The target is a DUF4286 family protein from a Chitinophagaceae bacterium.

Target sequence: MIVYNITMQVSWAVHVAWRQWLADEYLPAILATGLFTHYQLVRVMEVDEEEGATYAMQLYSSDIQTFREFRNSHLPGLQNIERNLWGDNVFSFNSLMEVIN

Starting nanobody, numbered sequentially along the chain: EVQLVESGGGLVQPGGSLRLSCTTSTSLSGIIVMGWYRQAPGKQRELVASITSSGITYYADSMKGRFTISRDNARNTVFLEMNNLTTEDTAVYYCNAFVRIGEAQGMAYWGQGTQVTVSS

Predicted starting complex, target first:
Amino acid sequence: MIVYNITMQVSWAVHVAWRQWLADEYLPAILATGLFTHYQLVRVMEVDEEEGATYAMQLYSSDIQTFREFRNSHLPGLQNIERNLWGDNVFSFNSLMEVIN
Amino acid sequence: EVQLVESGGGLVQPGGSLRLSCTTSTSLSGIIVMGWYRQAPGKQRELVASITSSGITYYADSMKGRFTISRDNARNTVFLEMNNLTTEDTAVYYCNAFVRIGEAQGMAYWGQGTQVTVSS
């Protein structure tokens, strides 16, 4: 089980619009690829929130090959949409992780 | 547990049309995105088309213009209209729904699949 974690720092100036877009457009577009089995959206606590809020979207794929399909075929387009819409008001970084049992 | 039931598959000649239906055991209002995926023998499962709760549609490039996805919230049903079918469209077609579970989580559910065979 692979976890693709996207951490997003969102300025207060766009926060309300960004939350609506994430729920109505971005998350559905990611899930519509069919390459993830479940997701969790969380707000990161105990961080500096003077400039905005920090969120993490945790996307679970069944294996590394399924994640690589997402990265190679879908992720660049999704990142372009995010950058074009929000610019410097949203800063994102990601981690690729494996579920340990 | 969400149940998905596909119907409408079958045998059709090249150039023909089919309409697939997927009925859910839950209201479509609780579904983030729902759609159709297909798997031909020896190939990976691929997106055909999907539709969000707000009505935004996604199509694989090869299906664009030939296939139409739509939803009927009153019947908890999503449809795939497939036109100008070719032998390359022969596959098992699976319904998938990504369902919200709680305020900030969701899971994918799959149907059993329906066979579509395009043969002269």

All structures and effects on binding here are a model's predictions, presumably reasonable but not measured.

The first baseline is the starting nanobody. Its Y58 rests on target A29 and A32, while G106 and A108 in CDR3 form backbone hydrogen bonds with target Y39 and T37. Does Y58E/G106N/A108N at least match it? No, predicted binding falls far short, so the baseline stays. The model finds no reliable pose. A charge beside two alanines, or crowding along the paired backbones, could be responsible.

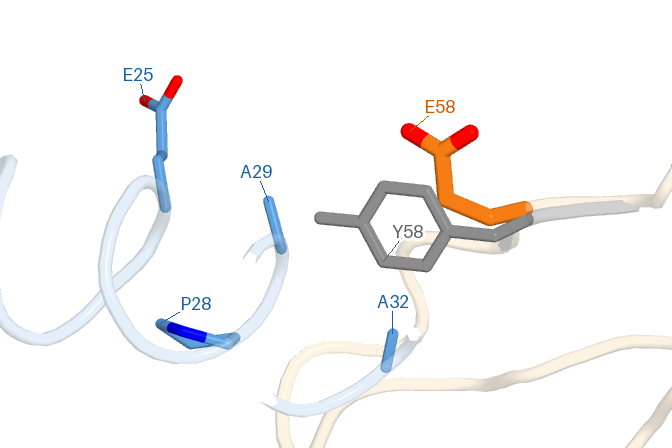
Y58E laid onto the baseline pose near target P28, A29 and A32, with the old side chain gray, the new one orange and target residues blue. Throughout, dashed lines are the polar contacts of just the one model drawn; the text follows the consensus of the predictions, so the two can differ.

Binder I32 touches target P28, L31 and Y39, and F98 lies against target L31 and F36 through Y39. Does I32K/F98L affect binding? It seems to: predicted binding weakens sharply, and the pose becomes uncertain. Lysine may be a poor fit for this nonpolar patch, though F98L could also contribute.

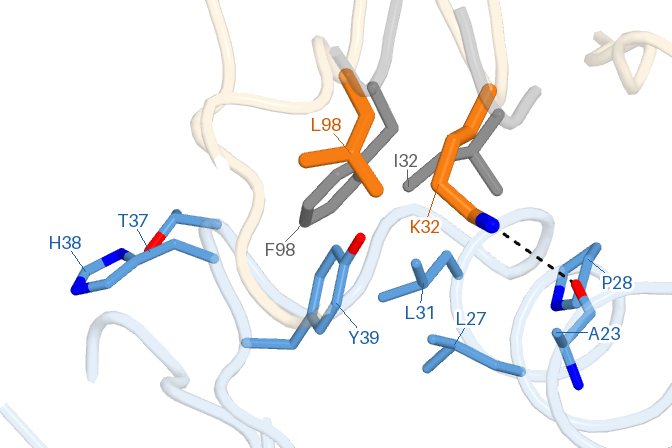
I32K/F98L near target P28, L31, H38 and Y39.

Is V33L/A108N favourable, given that binder V33 sits on target L31 and A32, and A108 on target T37? It is predicted to be strongly unfavourable, with no dependable placement. Both swaps add bulk where there may be little room.

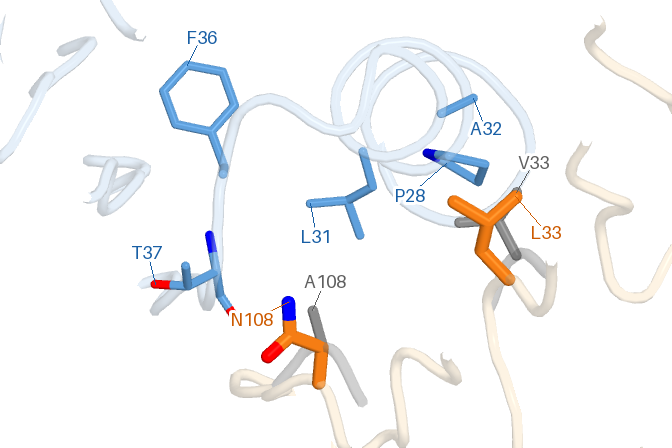
V33L/A108N near target L31, A32 and T37.

Where does Y58L/G106N rank, replacing the binder's ring over target A29 and A32 and its glycine opposite target Y39? Far below the baseline in predicted binding, and without a clear pose. Leucine is uncharged, so charge at 58 cannot explain both this and the first variant. Their shared G106N is a suspect, as is losing the ring.

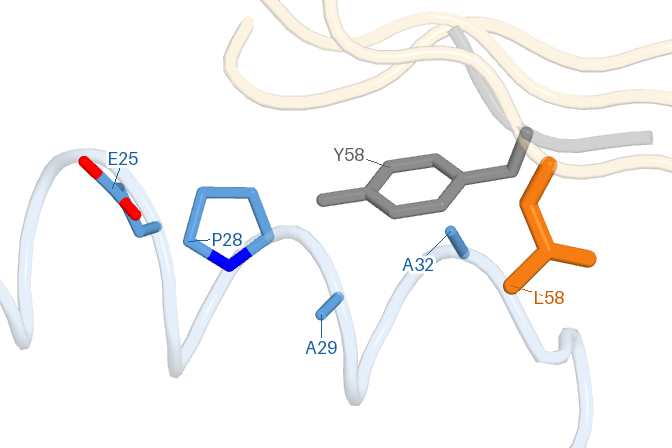
Y58L near target P28, A29 and A32.

Binder S50 and S54 only graze target A32 and D24, respectively, while A104 pairs its backbone with target L41. Can S50K/S54R/A104I keep up with the baseline? No, it is predicted to bind far worse and cannot be placed with confidence. Three small side chains grow at once, two gaining a charge, and any might obstruct the approach.

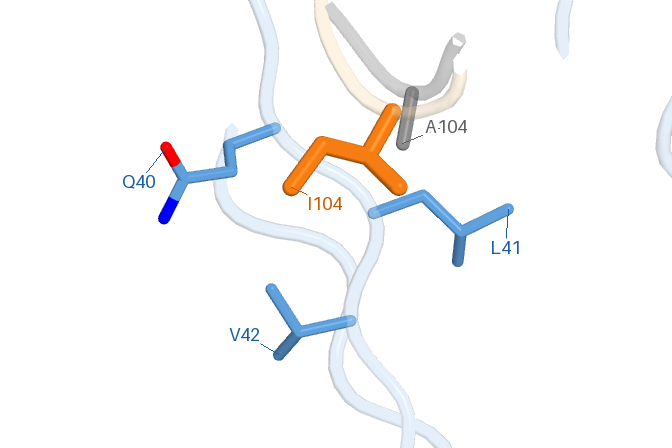
A104I near target Q40, L41 and V42.

Binder Q105 lies against target Q40 and hydrogen-bonds through its backbone to target Y39, while M107 touches target H38. Does Q105F/M107H make a difference? Apparently so: predicted binding weakens. Both positions keep their contacts, but the hydrogen bond to the backbone of target A32 passes from binder Y37 to S50. That suggests a small shift in seating, though the contacts do not clearly explain the decline.

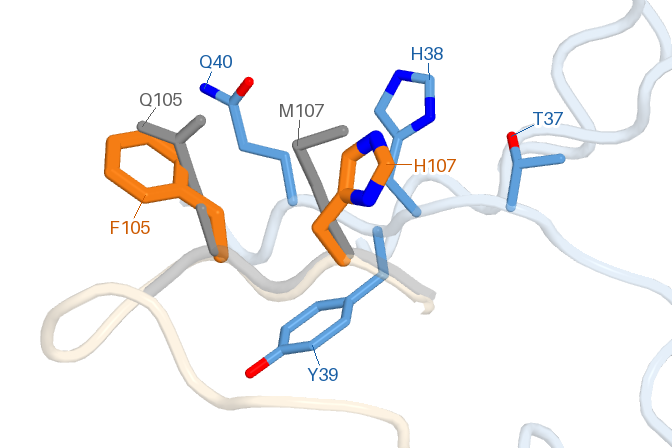
Q105F/M107H near target H38, Y39 and Q40.

Does T52D/A104L help or hurt, with binder T52 resting on target P28 and A104 on target L41? In the prediction it hurts badly, leaving no trustworthy pose. Aspartate puts a charge against proline, and a large hydrophobic residue at 104 may again be too bulky.

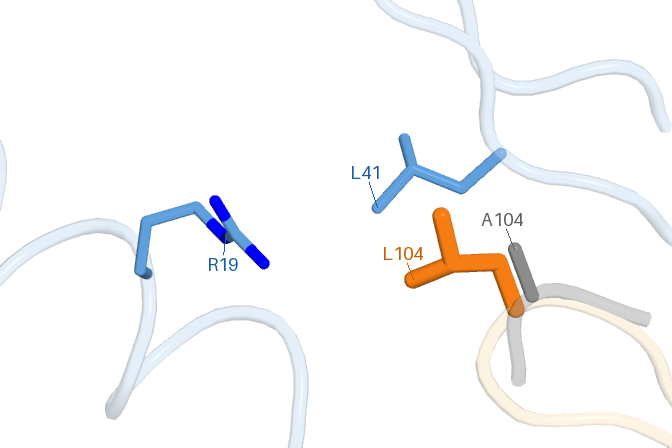
A104L near target R19 and L41.

Binder I32 covers target P28, L31 and Y39, and S50 brushes target A32. How does I32P/S50N compare with the baseline? Its predicted binding ranks far lower. Binder N50 gains a hydrogen bond to the backbone of target A32, but binder Y37 loses its own, and P32 retains only target P28. New contacts elsewhere apparently cannot make up for the lost packing, and proline may also distort CDR1.

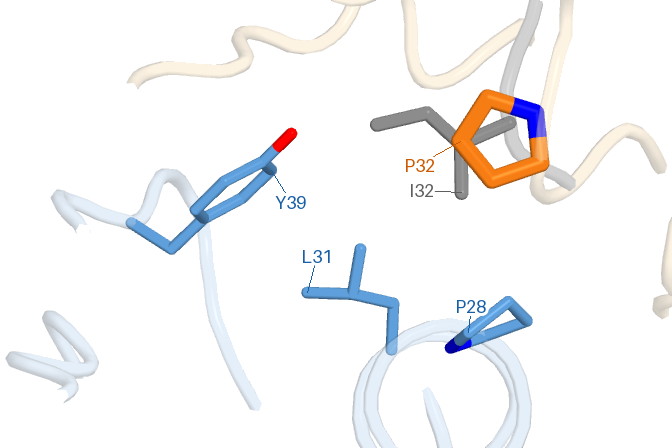
I32P near target P28, L31 and Y39.

F98N/A104S replaces the binder's ring against target L31 and F36 through Y39, along with the alanine paired with target L41. Does it meet the baseline's standard? Yes, it surpasses it in predicted binding and becomes the new baseline. N98 touches only target L31, while S104 keeps the pairing and adds a hydrogen bond to the backbone of target L41. Binder V33 gains target P28 and W110 gains target G34, although Y58 loses its packing. The extra bond or an easier fit without the ring may explain the gain.

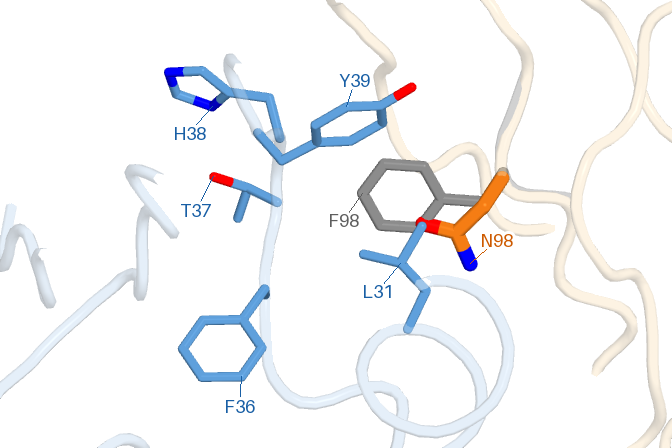
F98N near target L31, T37, H38 and Y39.

Binder I56 skims target D24, and A108 lies against target T37. Does I56R/A108H alter binding? It appears to: predicted binding drops steeply, with no settled pose. Arginine might seem suited to a nearby aspartate, but any benefit is hidden. As with asparagine, histidine may be too large for position 108.

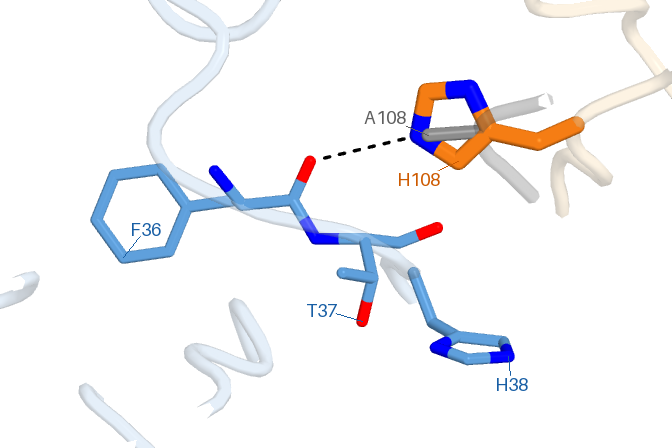
A108H near target F36, T37 and H38.

Binder V33 now touches target P28, L31 and A32, and G106 still pairs with target Y39. Is V33L/G106M good or bad for binding? The model finds it very unfavourable and offers no firm pose. Either leucine crowds the target helix, or a side chain at 106 disrupts the backbone pairing, or both.

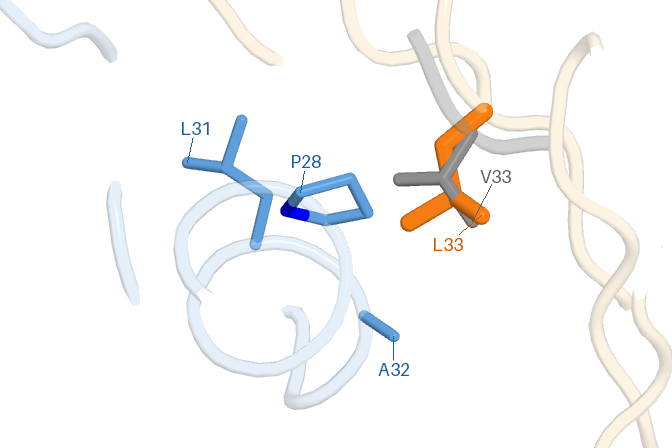
V33L laid onto the baseline pose near target P28, L31 and A32.

Where should N98W/S104A be placed, given that binder N98 touches only target L31 and S104 bonds to target L41? Below the baseline in predicted binding. W98 recovers the broad packing of phenylalanine and hydrogen-bonds to the backbone of target L31. However, the serine's extra bond goes, binder V33 loses target L31, and W110 loses target G34. The large ring may gain its contacts at its neighbours' expense, but its effect cannot be separated from the loss of serine.

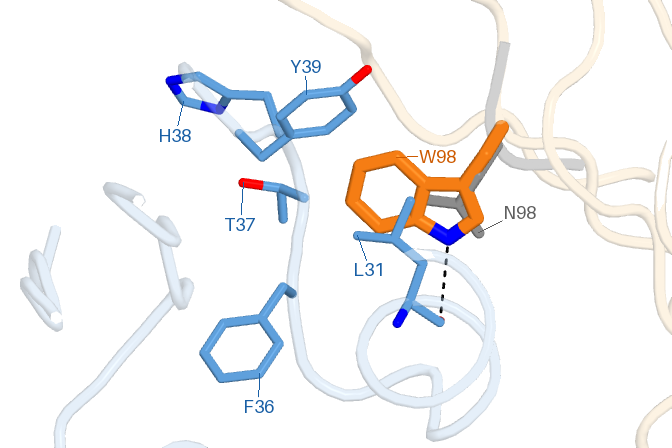
N98W near target L31, T37, H38 and Y39.

In the binder's CDR1, L28 and G30 make no lasting target contact, while I32 sits on target P28, L31 and Y39. Does L28F/G30N/I32V clear the bar? Yes, it is predicted to bind better and takes over as baseline. V32 keeps those contacts and adds target L27, though binder S104 loses its extra hydrogen bond. F28 and N30 still make no steady contact. Valine may nestle in more closely, or the other swaps may help shape the loop.

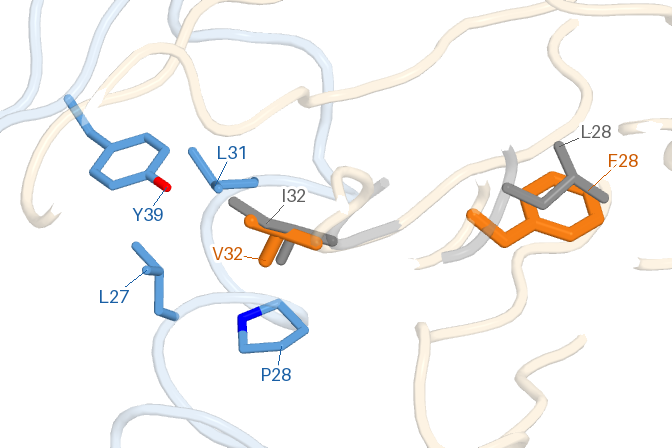
L28F and I32V, with target L27, P28, L31 and Y39.

Does N98L/G106F change binding, with binder N98 touching target L31 and G106 paired with target Y39? It seems to: predicted binding is much weaker and the pose is unresolved. Asparagine, methionine and phenylalanine at 106 have all accompanied steep declines, suggesting there is no room for a sizeable side chain. Leucine at 98 has also appeared only in poor variants, so it may share the blame.

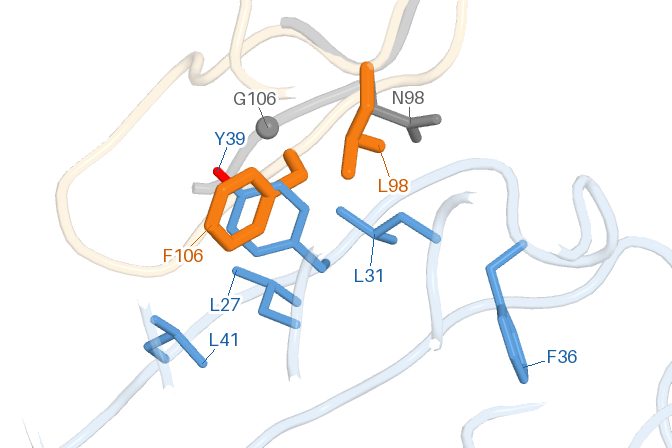
N98L/G106F laid onto the baseline pose near target L31, F36, Y39 and L41.

Binder T52 touches target P28, and M107 touches target H38. Is T52S/M107Y favourable or unfavourable? Favourable, by the prediction, and it becomes the baseline. Both positions keep their partners, and binder Y58 now lies across target P28, A29 and A32. Removing a methyl group at 52 may let that ring settle, while tyrosine may offer H38 a broader face.

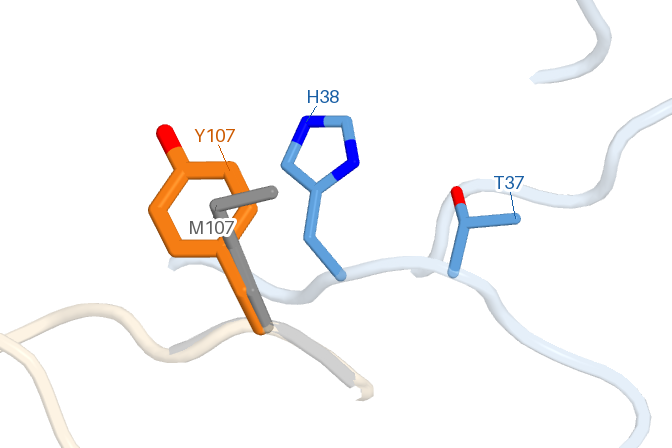
M107Y near target T37 and H38.

How does V33S/Y107T rank, replacing the binder's valine on target P28, L31 and A32 and its tyrosine on target H38? Far beneath the baseline in predicted binding. T107 gains hydrogen bonds to target H38 and the backbone of target T37, but S33 scarcely reaches its three partners. The new polar contacts probably cannot repay the lost valine packing or aromatic surface.

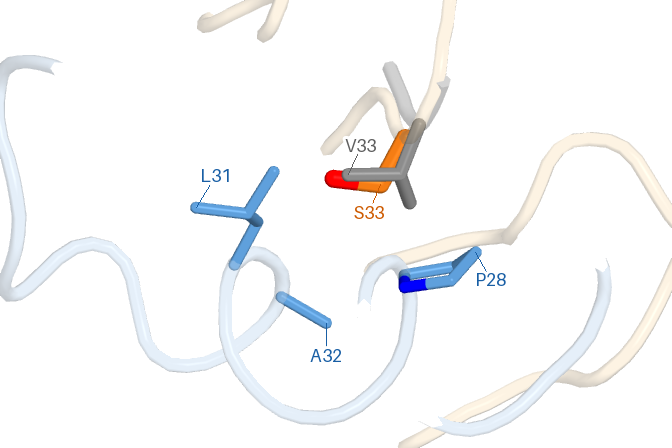
V33S near target P28, L31 and A32.

The best design carries L28F/G30N/I32V/T52S/F98N/A104S/M107Y. It is predicted to bind far better than the start, with a confidently modelled interface.

Final sequence: EVQLVESGGGLVQPGGSLRLSCTTSTSFSNIVVMGWYRQAPGKQRELVASISSSGITYYADSMKGRFTISRDNARNTVFLEMNNLTTEDTAVYYCNANVRIGESQGYAYWGQGTQVTVSS

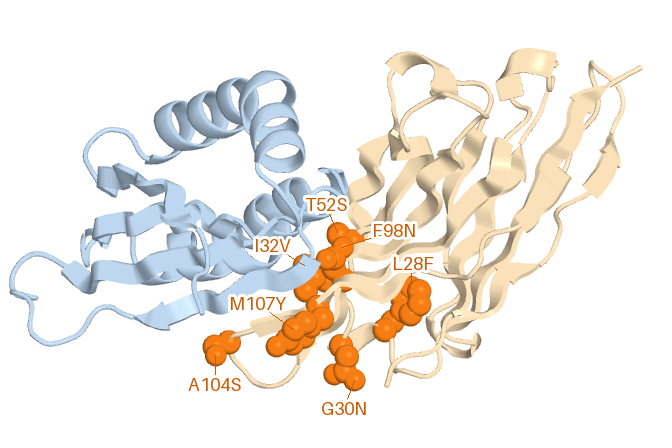
The final complex, with the target pale blue, the binder pale orange and side chains that differ from the start as orange spheres.

The predictions favor a binder that grips two neighbouring features of this target. Against the target helix around L27 to A32, they favor compact hydrophobic valines at binder 32 and 33, a small residue at 52 and tyrosine at 58, with framework Y37 bonding to the backbone of target A32. Along the target strand, binder 104, 106 and 108 pair backbones with L41, Y39 and T37, and appear to need small residues: serine, glycine and alanine in the best design. Between them, binder Q105 and Y107 cover target Q40 and H38. Nearby, a modest asparagine at binder 98 suffices.

The predictions argue against bulk at binder 104, 106 and 108, charges against the helix's nonpolar face, proline at 32, and either leucine or serine at 33. Because every variant combined swaps, these preferences are inferences, and extra contacts or hydrogen bonds alone do not ensure better predicted binding.